Mutational analysis of a nanobody designed against a Morganellaceae DUF3969 family protein

The target was a DUF3969 family protein from Morganellaceae, with the sequence: MKLSYHIEDKHAEKFISLLVLGVLQALDKKLISIDEAEGFIFKPYVSDLLETIKSSKELSKIIIDGCLLDDVKDLIPDKLQGEIDALIERTSSVIRNSKEIGRLVEKEIRVVGKGINEGGM

The starting nanobody (VHH), numbered sequentially along its chain, was: QLQLQESGPGLVKPSETLSLTCTVSGGDMGVNDDLSGWIRQPPGKGLEWIGHISLLVPLGYEPSLENRVTISVDTSKNQFSLKLSSVTAADTAVYYCARKDKRDYKKHRGQGTLVTVSS

Predicted complex (target, then binder):
Amino acid sequence: MKLSYHIEDKHAEKFISLLVLGVLQALDKKLISIDEAEGFIFKPYVSDLLETIKSSKELSKIIIDGCLLDDVKDLIPDKLQGEIDALIERTSSVIRNSKEIGRLVEKEIRVVGKGINEGGM
Amino acid sequence: QLQLQESGPGLVKPSETLSLTCTVSGGDMGVNDDLSGWIRQPPGKGLEWIGHISLLVPLGYEPSLENRVTISVDTSKNQFSLKLSSVTAADTAVYYCARKDKRDYKKHRGQGTLVTVSS
Repeated sequence: MKLSYHIEDKHAEKFISLLVLGVLQALDKKLISIDEAEGFIFKPYVSDLLETIKSSKELSKIIIDGCLLDDVKDLIPDKLQGEIDALIERTSSVIRNSKEIGRLVEKEIRVVGKGINEGGM
Repeated sequence: QLQLQESGPGLVKPSETLSLTCTVSGGDMGVNDDLSGWIRQPPGKGLEWIGHISLLVPLGYEPSLENRVTISVDTSKNQFSLKLSSVTAADTAVYYCARKDKRDYKKHRGQGTLVTVSS
């Protein structure tokens, strides 16, 4: 059984950037680990996905730089907090510069199981 | 244990091609969707992702390097390589190869190798 969001391409950048900001804030507040953040959003495949839908280059770069946080922690730990702070600001700027989109929440949050996607739209 | 070791020249002349090889031991690199890639740290600076390759994920390169970078895999030797053409002093850095093992989700990284671009 899966929870699914169905977001149109034109809204995906803002949706993903909000998720990224949430994850970065959780990292900053030490609510999750870097490993968990990588498991959730900081994957190179997410950057590739954003390029497929022609999202801004900056959001794709934010994803890639987020994938480096584990390496920053290991190799240059003095710079870890500064990198998290910078990613928060960069992600905030992407959101600030994004056009307002309507009520995405109405669109589609669904529980999806094996062969249960009923109700057709 | 999966281990990664960088090899290649430590000194490269300007305008030439920087060439590094990462040898993977303790695992098999050609049989899953693990990511293999390169990062670097210029002196006194932060980390820069260079690019990555996977059997299941399209190649991704840092946009500012995209036209100078090639990453390739030789599964018969358990190696992947980096070539960066037309180097300048700005390409002086410690270079690391890295691989994320899909099965245990652990990231593995080499010790790093300093490459100096100088006449």

No binding was measured in this work; all structures and outcomes were computed predictions.

(1) The first mutant changed L to E at position 55 in the binder's CDR2, where the leucine had no stable contact with the target. Its predicted hold was neither tighter nor looser than that of the starting design, which remained the reference, meaning the best design so far and the parent of each mutant. The glutamate also found no partner, and binder H52 lost its packing against target P44 at no evident cost.

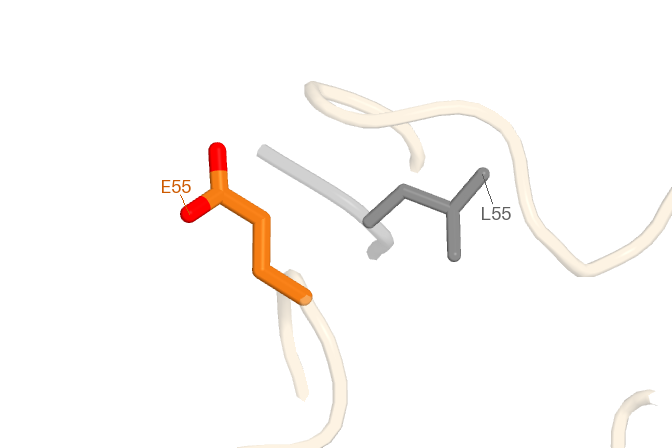
L to E at position 55, with the old side chain gray and the new one orange; target residues, blue in close-ups, are too distant to appear here. The close-ups each come from a single predicted structure, whose polar contacts are dashed; a bond that most other predictions lack is treated as absent in the text.

(2) K to E at position 107 reversed the charge of a CDR3 residue that had hydrogen-bonded to the backbone of target C67 and formed a salt bridge with target D71. With the reference as the baseline, the mutation kept predicted affinity level. E107 lay near the like charges of target D70 and D71, and binder I39 lost contact with D71. These apparently unfavorable changes did not explain the neutral result.

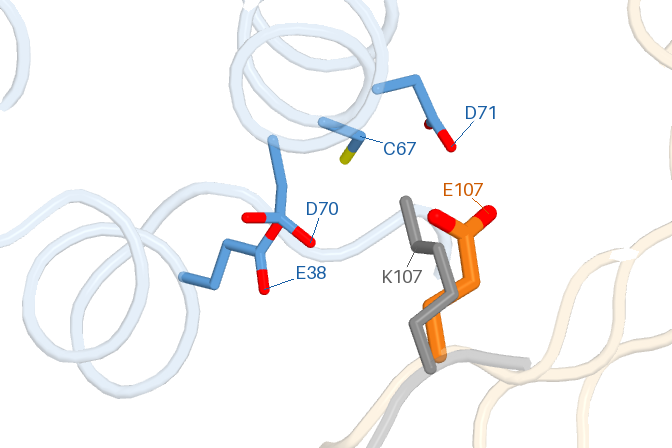
K to E at position 107, with target E38, C67, D70 and D71.

(3) P to Y at position 58 replaced a CDR2 proline that only grazed target D48. For this binder, the mutation was predicted to be binding-neutral. The tyrosine packed against D48, but an aromatic ring beside a carboxylate probably offered little benefit.

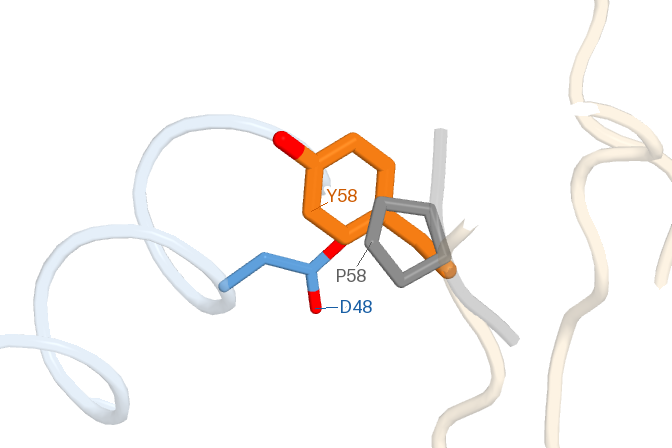
P to Y at position 58, with target D48.

(4) This mutant combined L to V at position 35 in CDR1 with K to R at position 107. L35 had rested on target P44, and K107 had engaged target C67 and D71. After both mutations, the computed affinity was the same. The shorter valine lost P44, arginine reproduced both lysine interactions, and binder H52 gained a hydrogen bond to target D48. The small loss and gain may have offset each other.

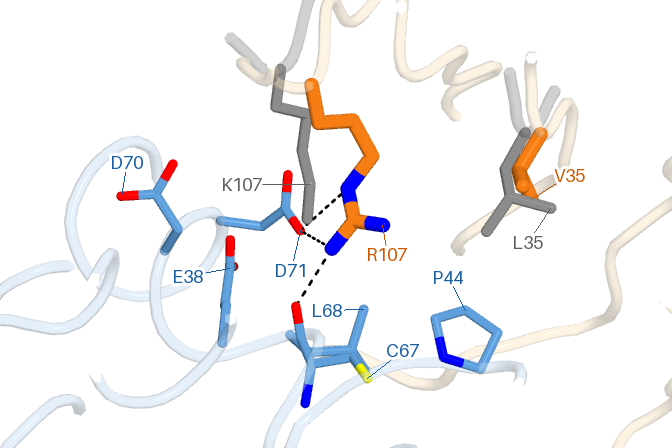
L to V at position 35 and K to R at position 107, with target E38, P44, C67, L68, D70 and D71.

(5) P to L at position 58 put an aliphatic side chain in place of the proline that brushed target D48. Predicted affinity after the mutation was unchanged. The leucine made no lasting contact, although binder K107 gained a salt bridge with target D70. Together with mutant 3, this suggested that position 58 contributed little.

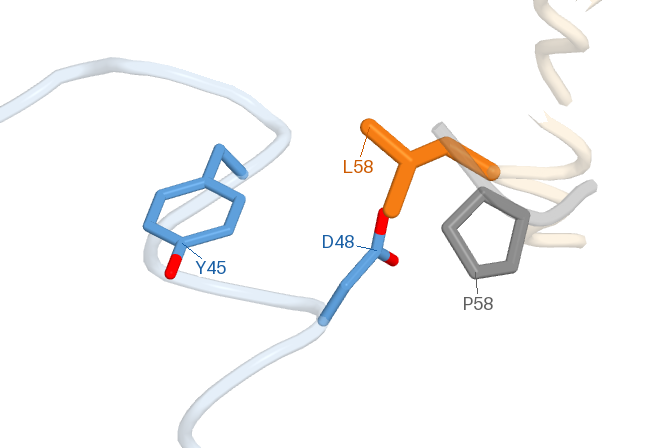
P to L at position 58, with target Y45 and D48.

(6) V to K at position 57 altered a CDR2 residue in marginal contact with target D48. It yielded a binder expected to grip the target just as firmly as the reference. K57 formed a salt bridge with D48, binder K107 formed one with target D70, and binder R109 packed against target D71, while binder H52 left target P44. The new ion pairs may have been too exposed to water to add much.

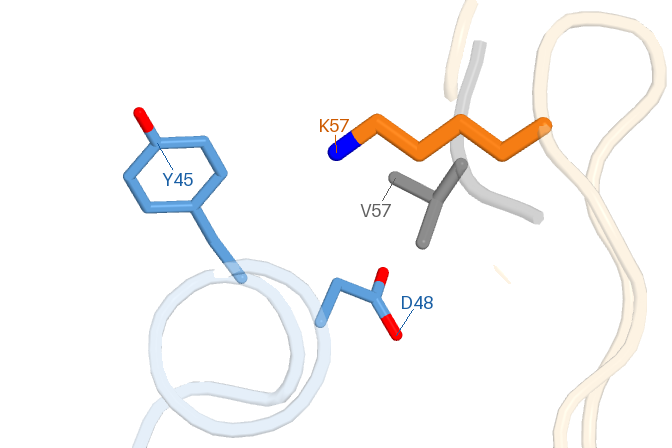
V to K at position 57, with target Y45 and D48 and the old binder superimposed on the new pose.

(7) M to I at position 29 in CDR1 accompanied K to R at position 107. M29 had no regular partner, whereas K107 had contacted target C67 and D71. The modelled hold on the target was neither tighter nor looser. I29 stayed out of the interface, and R107 now formed a salt bridge with target E38 and lay against D71, which binder I39 no longer touched. The arginine appeared to have traded one acidic partner for another.

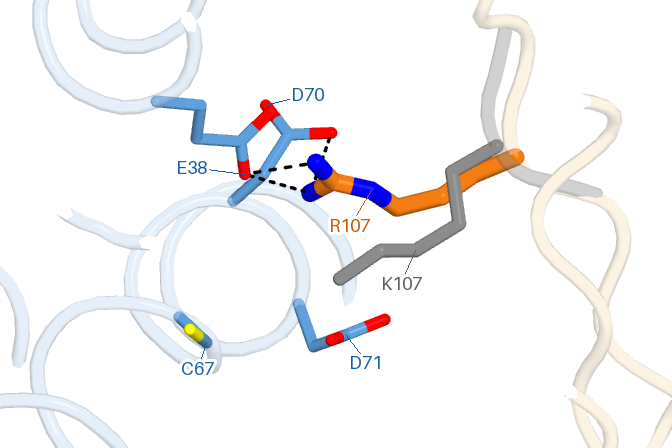
K to R at position 107, with target E38, C67, D70 and D71.

(8) L to V at position 35 was paired with P to I at position 58, replacing residues that had packed against target P44 and skimmed target D48, respectively. Relative to the reference, the pair kept predicted affinity at baseline. Valine retained P44 this time, binder H52 lost it, and I58 had no stable contact. The packing around P44 seemed to tolerate small rearrangements.

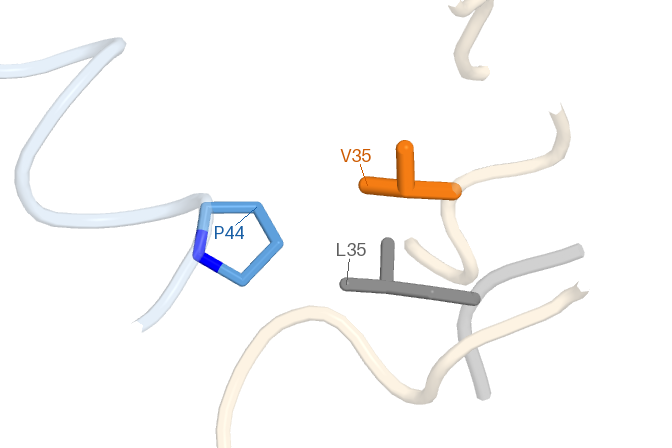
L to V at position 35, with target P44.

(9) This mutant carried D to S at position 28 in CDR1 and V to L at position 57. D28 had no consistent contact, and V57 only just reached target D48. For this binder, the mutations were computed to be binding-neutral. Neither new residue engaged the target, which probably accounted for the result, and binder H52 again lost target P44.

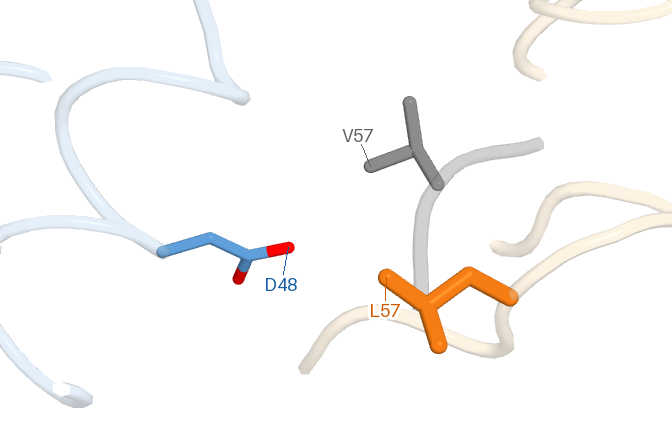
V to L at position 57, with target D48.

(10) V to H at position 57, at the edge of target D48, was combined with K to Q at position 107, the partner of target C67 and D71. After these mutations, predicted affinity was the same, and the starting design remained the reference. H57 had no stable partner, and Q107 hydrogen-bonded to D71. Binder Y105 gained packing against target K43 and P44, as did binder R109 against D71, while binder H52 lost P44. A positive charge at position 107 appeared dispensable.

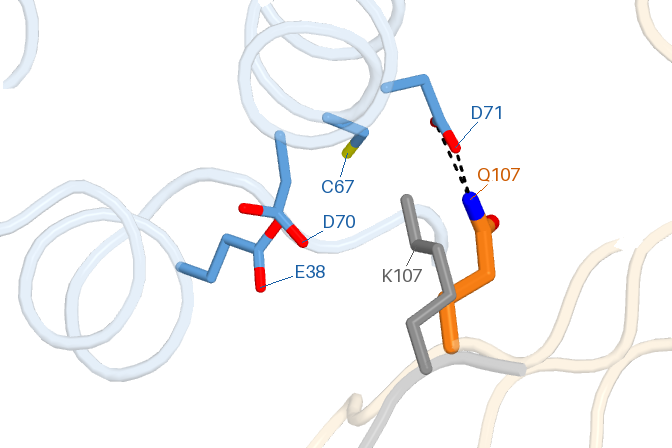
K to Q at position 107, with target E38, C67, D70 and D71.

(11) V to G at position 57 removed the side chain that lightly touched target D48. Predicted affinity after the mutation was improved, and this mutant became the reference. The glycine made no persistent contact, and binder K100 lost its salt bridge with target E38, so the contacts did not explain the gain. Because lysine, leucine and histidine had appeared here in neutral mutants, the backbone freedom peculiar to glycine may have let CDR2 settle more favorably.

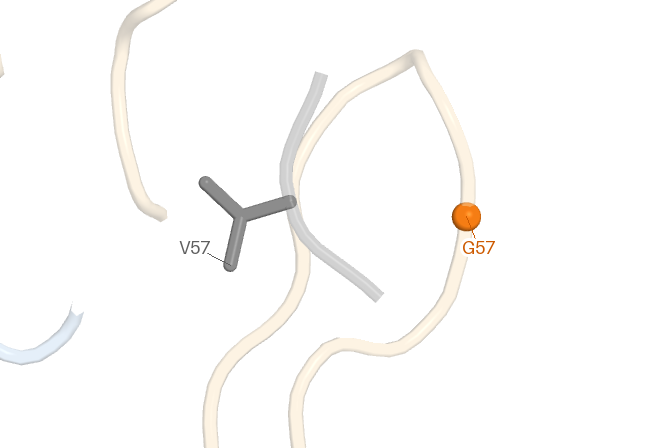
V to G at position 57, with the old binder superimposed on the new pose and no target residue near enough to draw.

(12) K to R at position 100 and K to Q at position 102 were introduced together in CDR3. In the reference, K100 hydrogen-bonded to the backbone of target C67, and K102 had no stable partner. The pair yielded a binder predicted to grip the target more firmly, and both mutations were carried forward. R100 kept the hydrogen bond, formed a salt bridge with target E38 and packed against target P44, while Q102 remained unengaged. Arginine's broad guanidinium group can reach several partners at once, a plausible source of the gain, but neither mutation was tested alone.

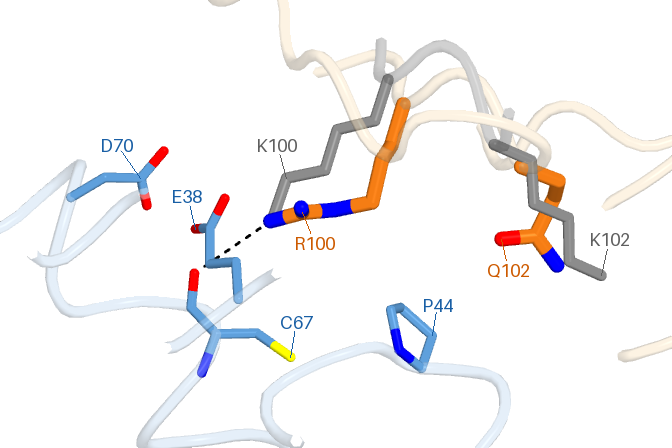
K to R at position 100 and K to Q at position 102, with target E38, P44, C67 and D70.

(13) Y to M at position 105 replaced a CDR3 ring that lay against target K43 and P44 in the new reference. The predicted hold was neither tighter nor looser. Methionine kept only the K43 contact, and binder R100 lost its hydrogen bond to target C67. Neither the ring nor that bond seemed essential.

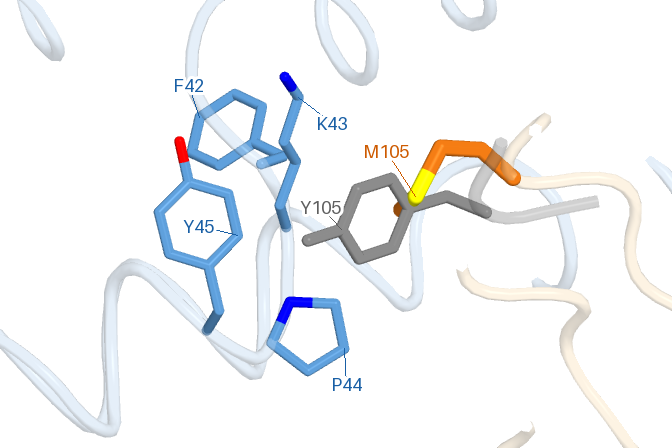
Y to M at position 105, with target F42, K43, P44 and Y45.

(14) L to Y at position 35 enlarged the CDR1 residue resting on target P44. Against the reference, the mutation left computed affinity at baseline. The tyrosine packed against target P44, Y45 and D48 and hydrogen-bonded to D48, while binder K107 lost its packing with target D71. As mutants with the smaller valine had also been neutral, side-chain size here appeared to matter little.

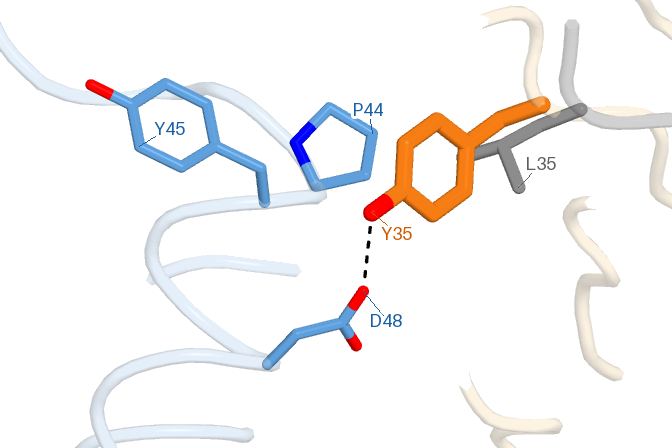
L to Y at position 35, with target P44, Y45 and D48.

(15) D to Y at position 34 in CDR1 was combined with Y to P at position 105. D34 had no lasting contact, whereas Y105 lay against target K43 and P44. For this binder, the pair was predicted to hinder binding and was not kept. Y34 found no partner, and P105 only brushed target D35 and E38. Binder K107 exchanged its salt bridge with target D70 for one with E38. Proline may have distorted CDR3 by restricting its backbone, although an effect of Y34 could not be excluded.

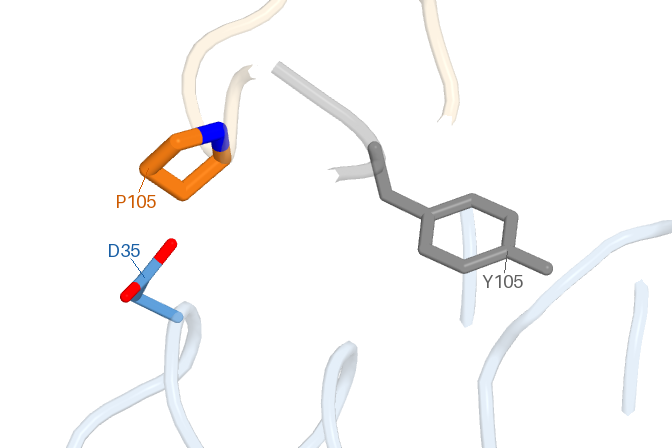
Y to P at position 105, with target D35 and the old binder superimposed on the new pose.

(16) G to K at position 60 in CDR2 accompanied Y to Q at position 105. The glycine had no stable contact, and the tyrosine had packed against target K43 and P44. After both mutations, predicted affinity was higher, and the mutant became the reference. K60 hydrogen-bonded to target S47 and formed salt bridges with target D48 and E51, whereas Q105 only grazed K43 and P44. Binder H52 regained P44, and the packing of binder K107 shifted from target D71 to D70. Placing a cation against this acidic stretch of helix was the likelier benefit, though this mutant could not separate the two mutations.

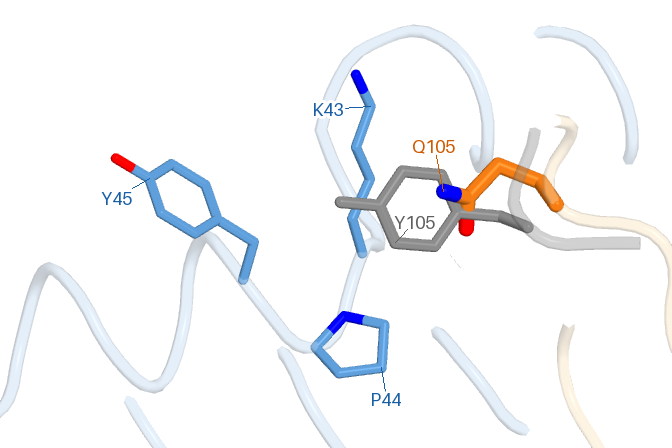
Y to Q at position 105, with target K43, P44 and Y45.

(17) K to I at position 60 put a branched hydrophobic residue in place of the lysine that engaged target S47, D48 and E51. Predicted affinity after the mutation was reduced, so the lysine was retained. Isoleucine made none of the polar interactions and scarcely reached D48. This single mutation supported the inference that a long, positively charged side chain suited the site and had contributed to the gain in mutant 16.

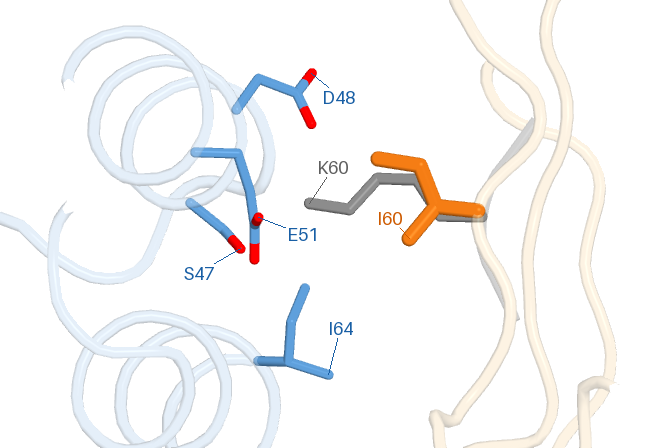
K to I at position 60, with target S47, D48, E51 and I64.

(18) Q to N at position 105 shortened an amide side chain in slight contact with target K43 and P44. It yielded a binder modelled to grip the target just as firmly as the reference, which therefore kept its glutamine. Asparagine made only glancing contacts with target E38, F42, K43 and P44, and binder K107 lost its packing against target D70. Both amides probably sat too loosely for their length to matter.

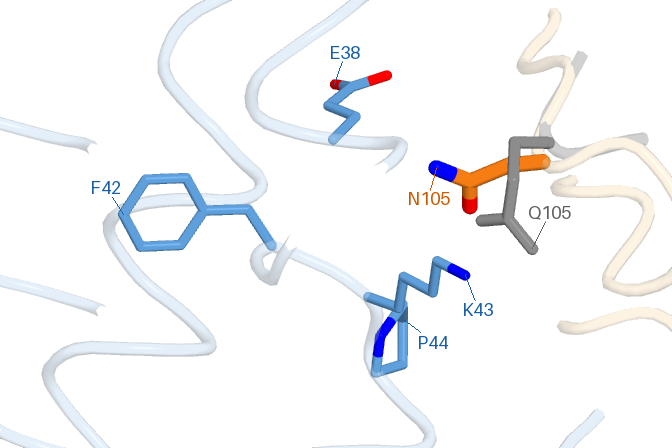
Q to N at position 105, with target E38, F42, K43 and P44.

The best design was mutant 16, which had a confidently modelled interface and was predicted to bind far better than the starting nanobody. It carried V to G at position 57, G to K at position 60, K to R at position 100, K to Q at position 102 and Y to Q at position 105.

Its sequence was: QLQLQESGPGLVKPSETLSLTCTVSGGDMGVNDDLSGWIRQPPGKGLEWIGHISLLGPLKYEPSLENRVTISVDTSKNQFSLKLSSVTAADTAVYYCARRDQRDQKKHRGQGTLVTVSS

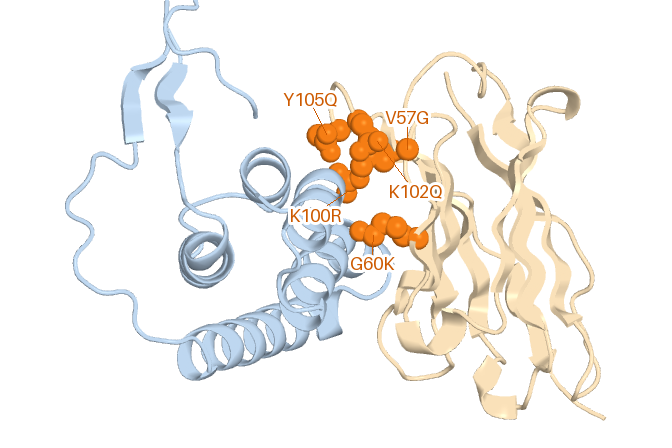
The final complex, with the target pale blue, the binder pale orange and the side chains that differ from the start as orange spheres.

Overall, the predictions favored a binder that covered the target's hydrophobic patch and met its acidic residues with long, positively charged side chains. In the framework, binder L47, W49 and Y96 together covered target I64, L68, V72, L75 and I76, and binder I39 rested on target D71. Salt bridges joined binder E62 to target K61 and binder R109 to target D71 and D74. These framework positions were never mutated, so their importance was inferred from the structures alone.

In the binder's loops, the clearest predicted preferences were lysine at position 60, facing target S47, D48 and E51, and glycine at position 57. Arginine at position 100 was favored jointly with glutamine at position 102, although it retained only its packing against target P44 in the final model. Binder K107 engaged target C67, D70 and D71, yet that position had tolerated even charge reversal in the starting design. Larger side chains at positions 35 and 58 brought no predicted gain, and position 105 accepted aromatic, aliphatic and amide residues. The predictions disfavored exchanging the lysine at position 60 for hydrophobic isoleucine, and combining proline at position 105 with tyrosine at position 34.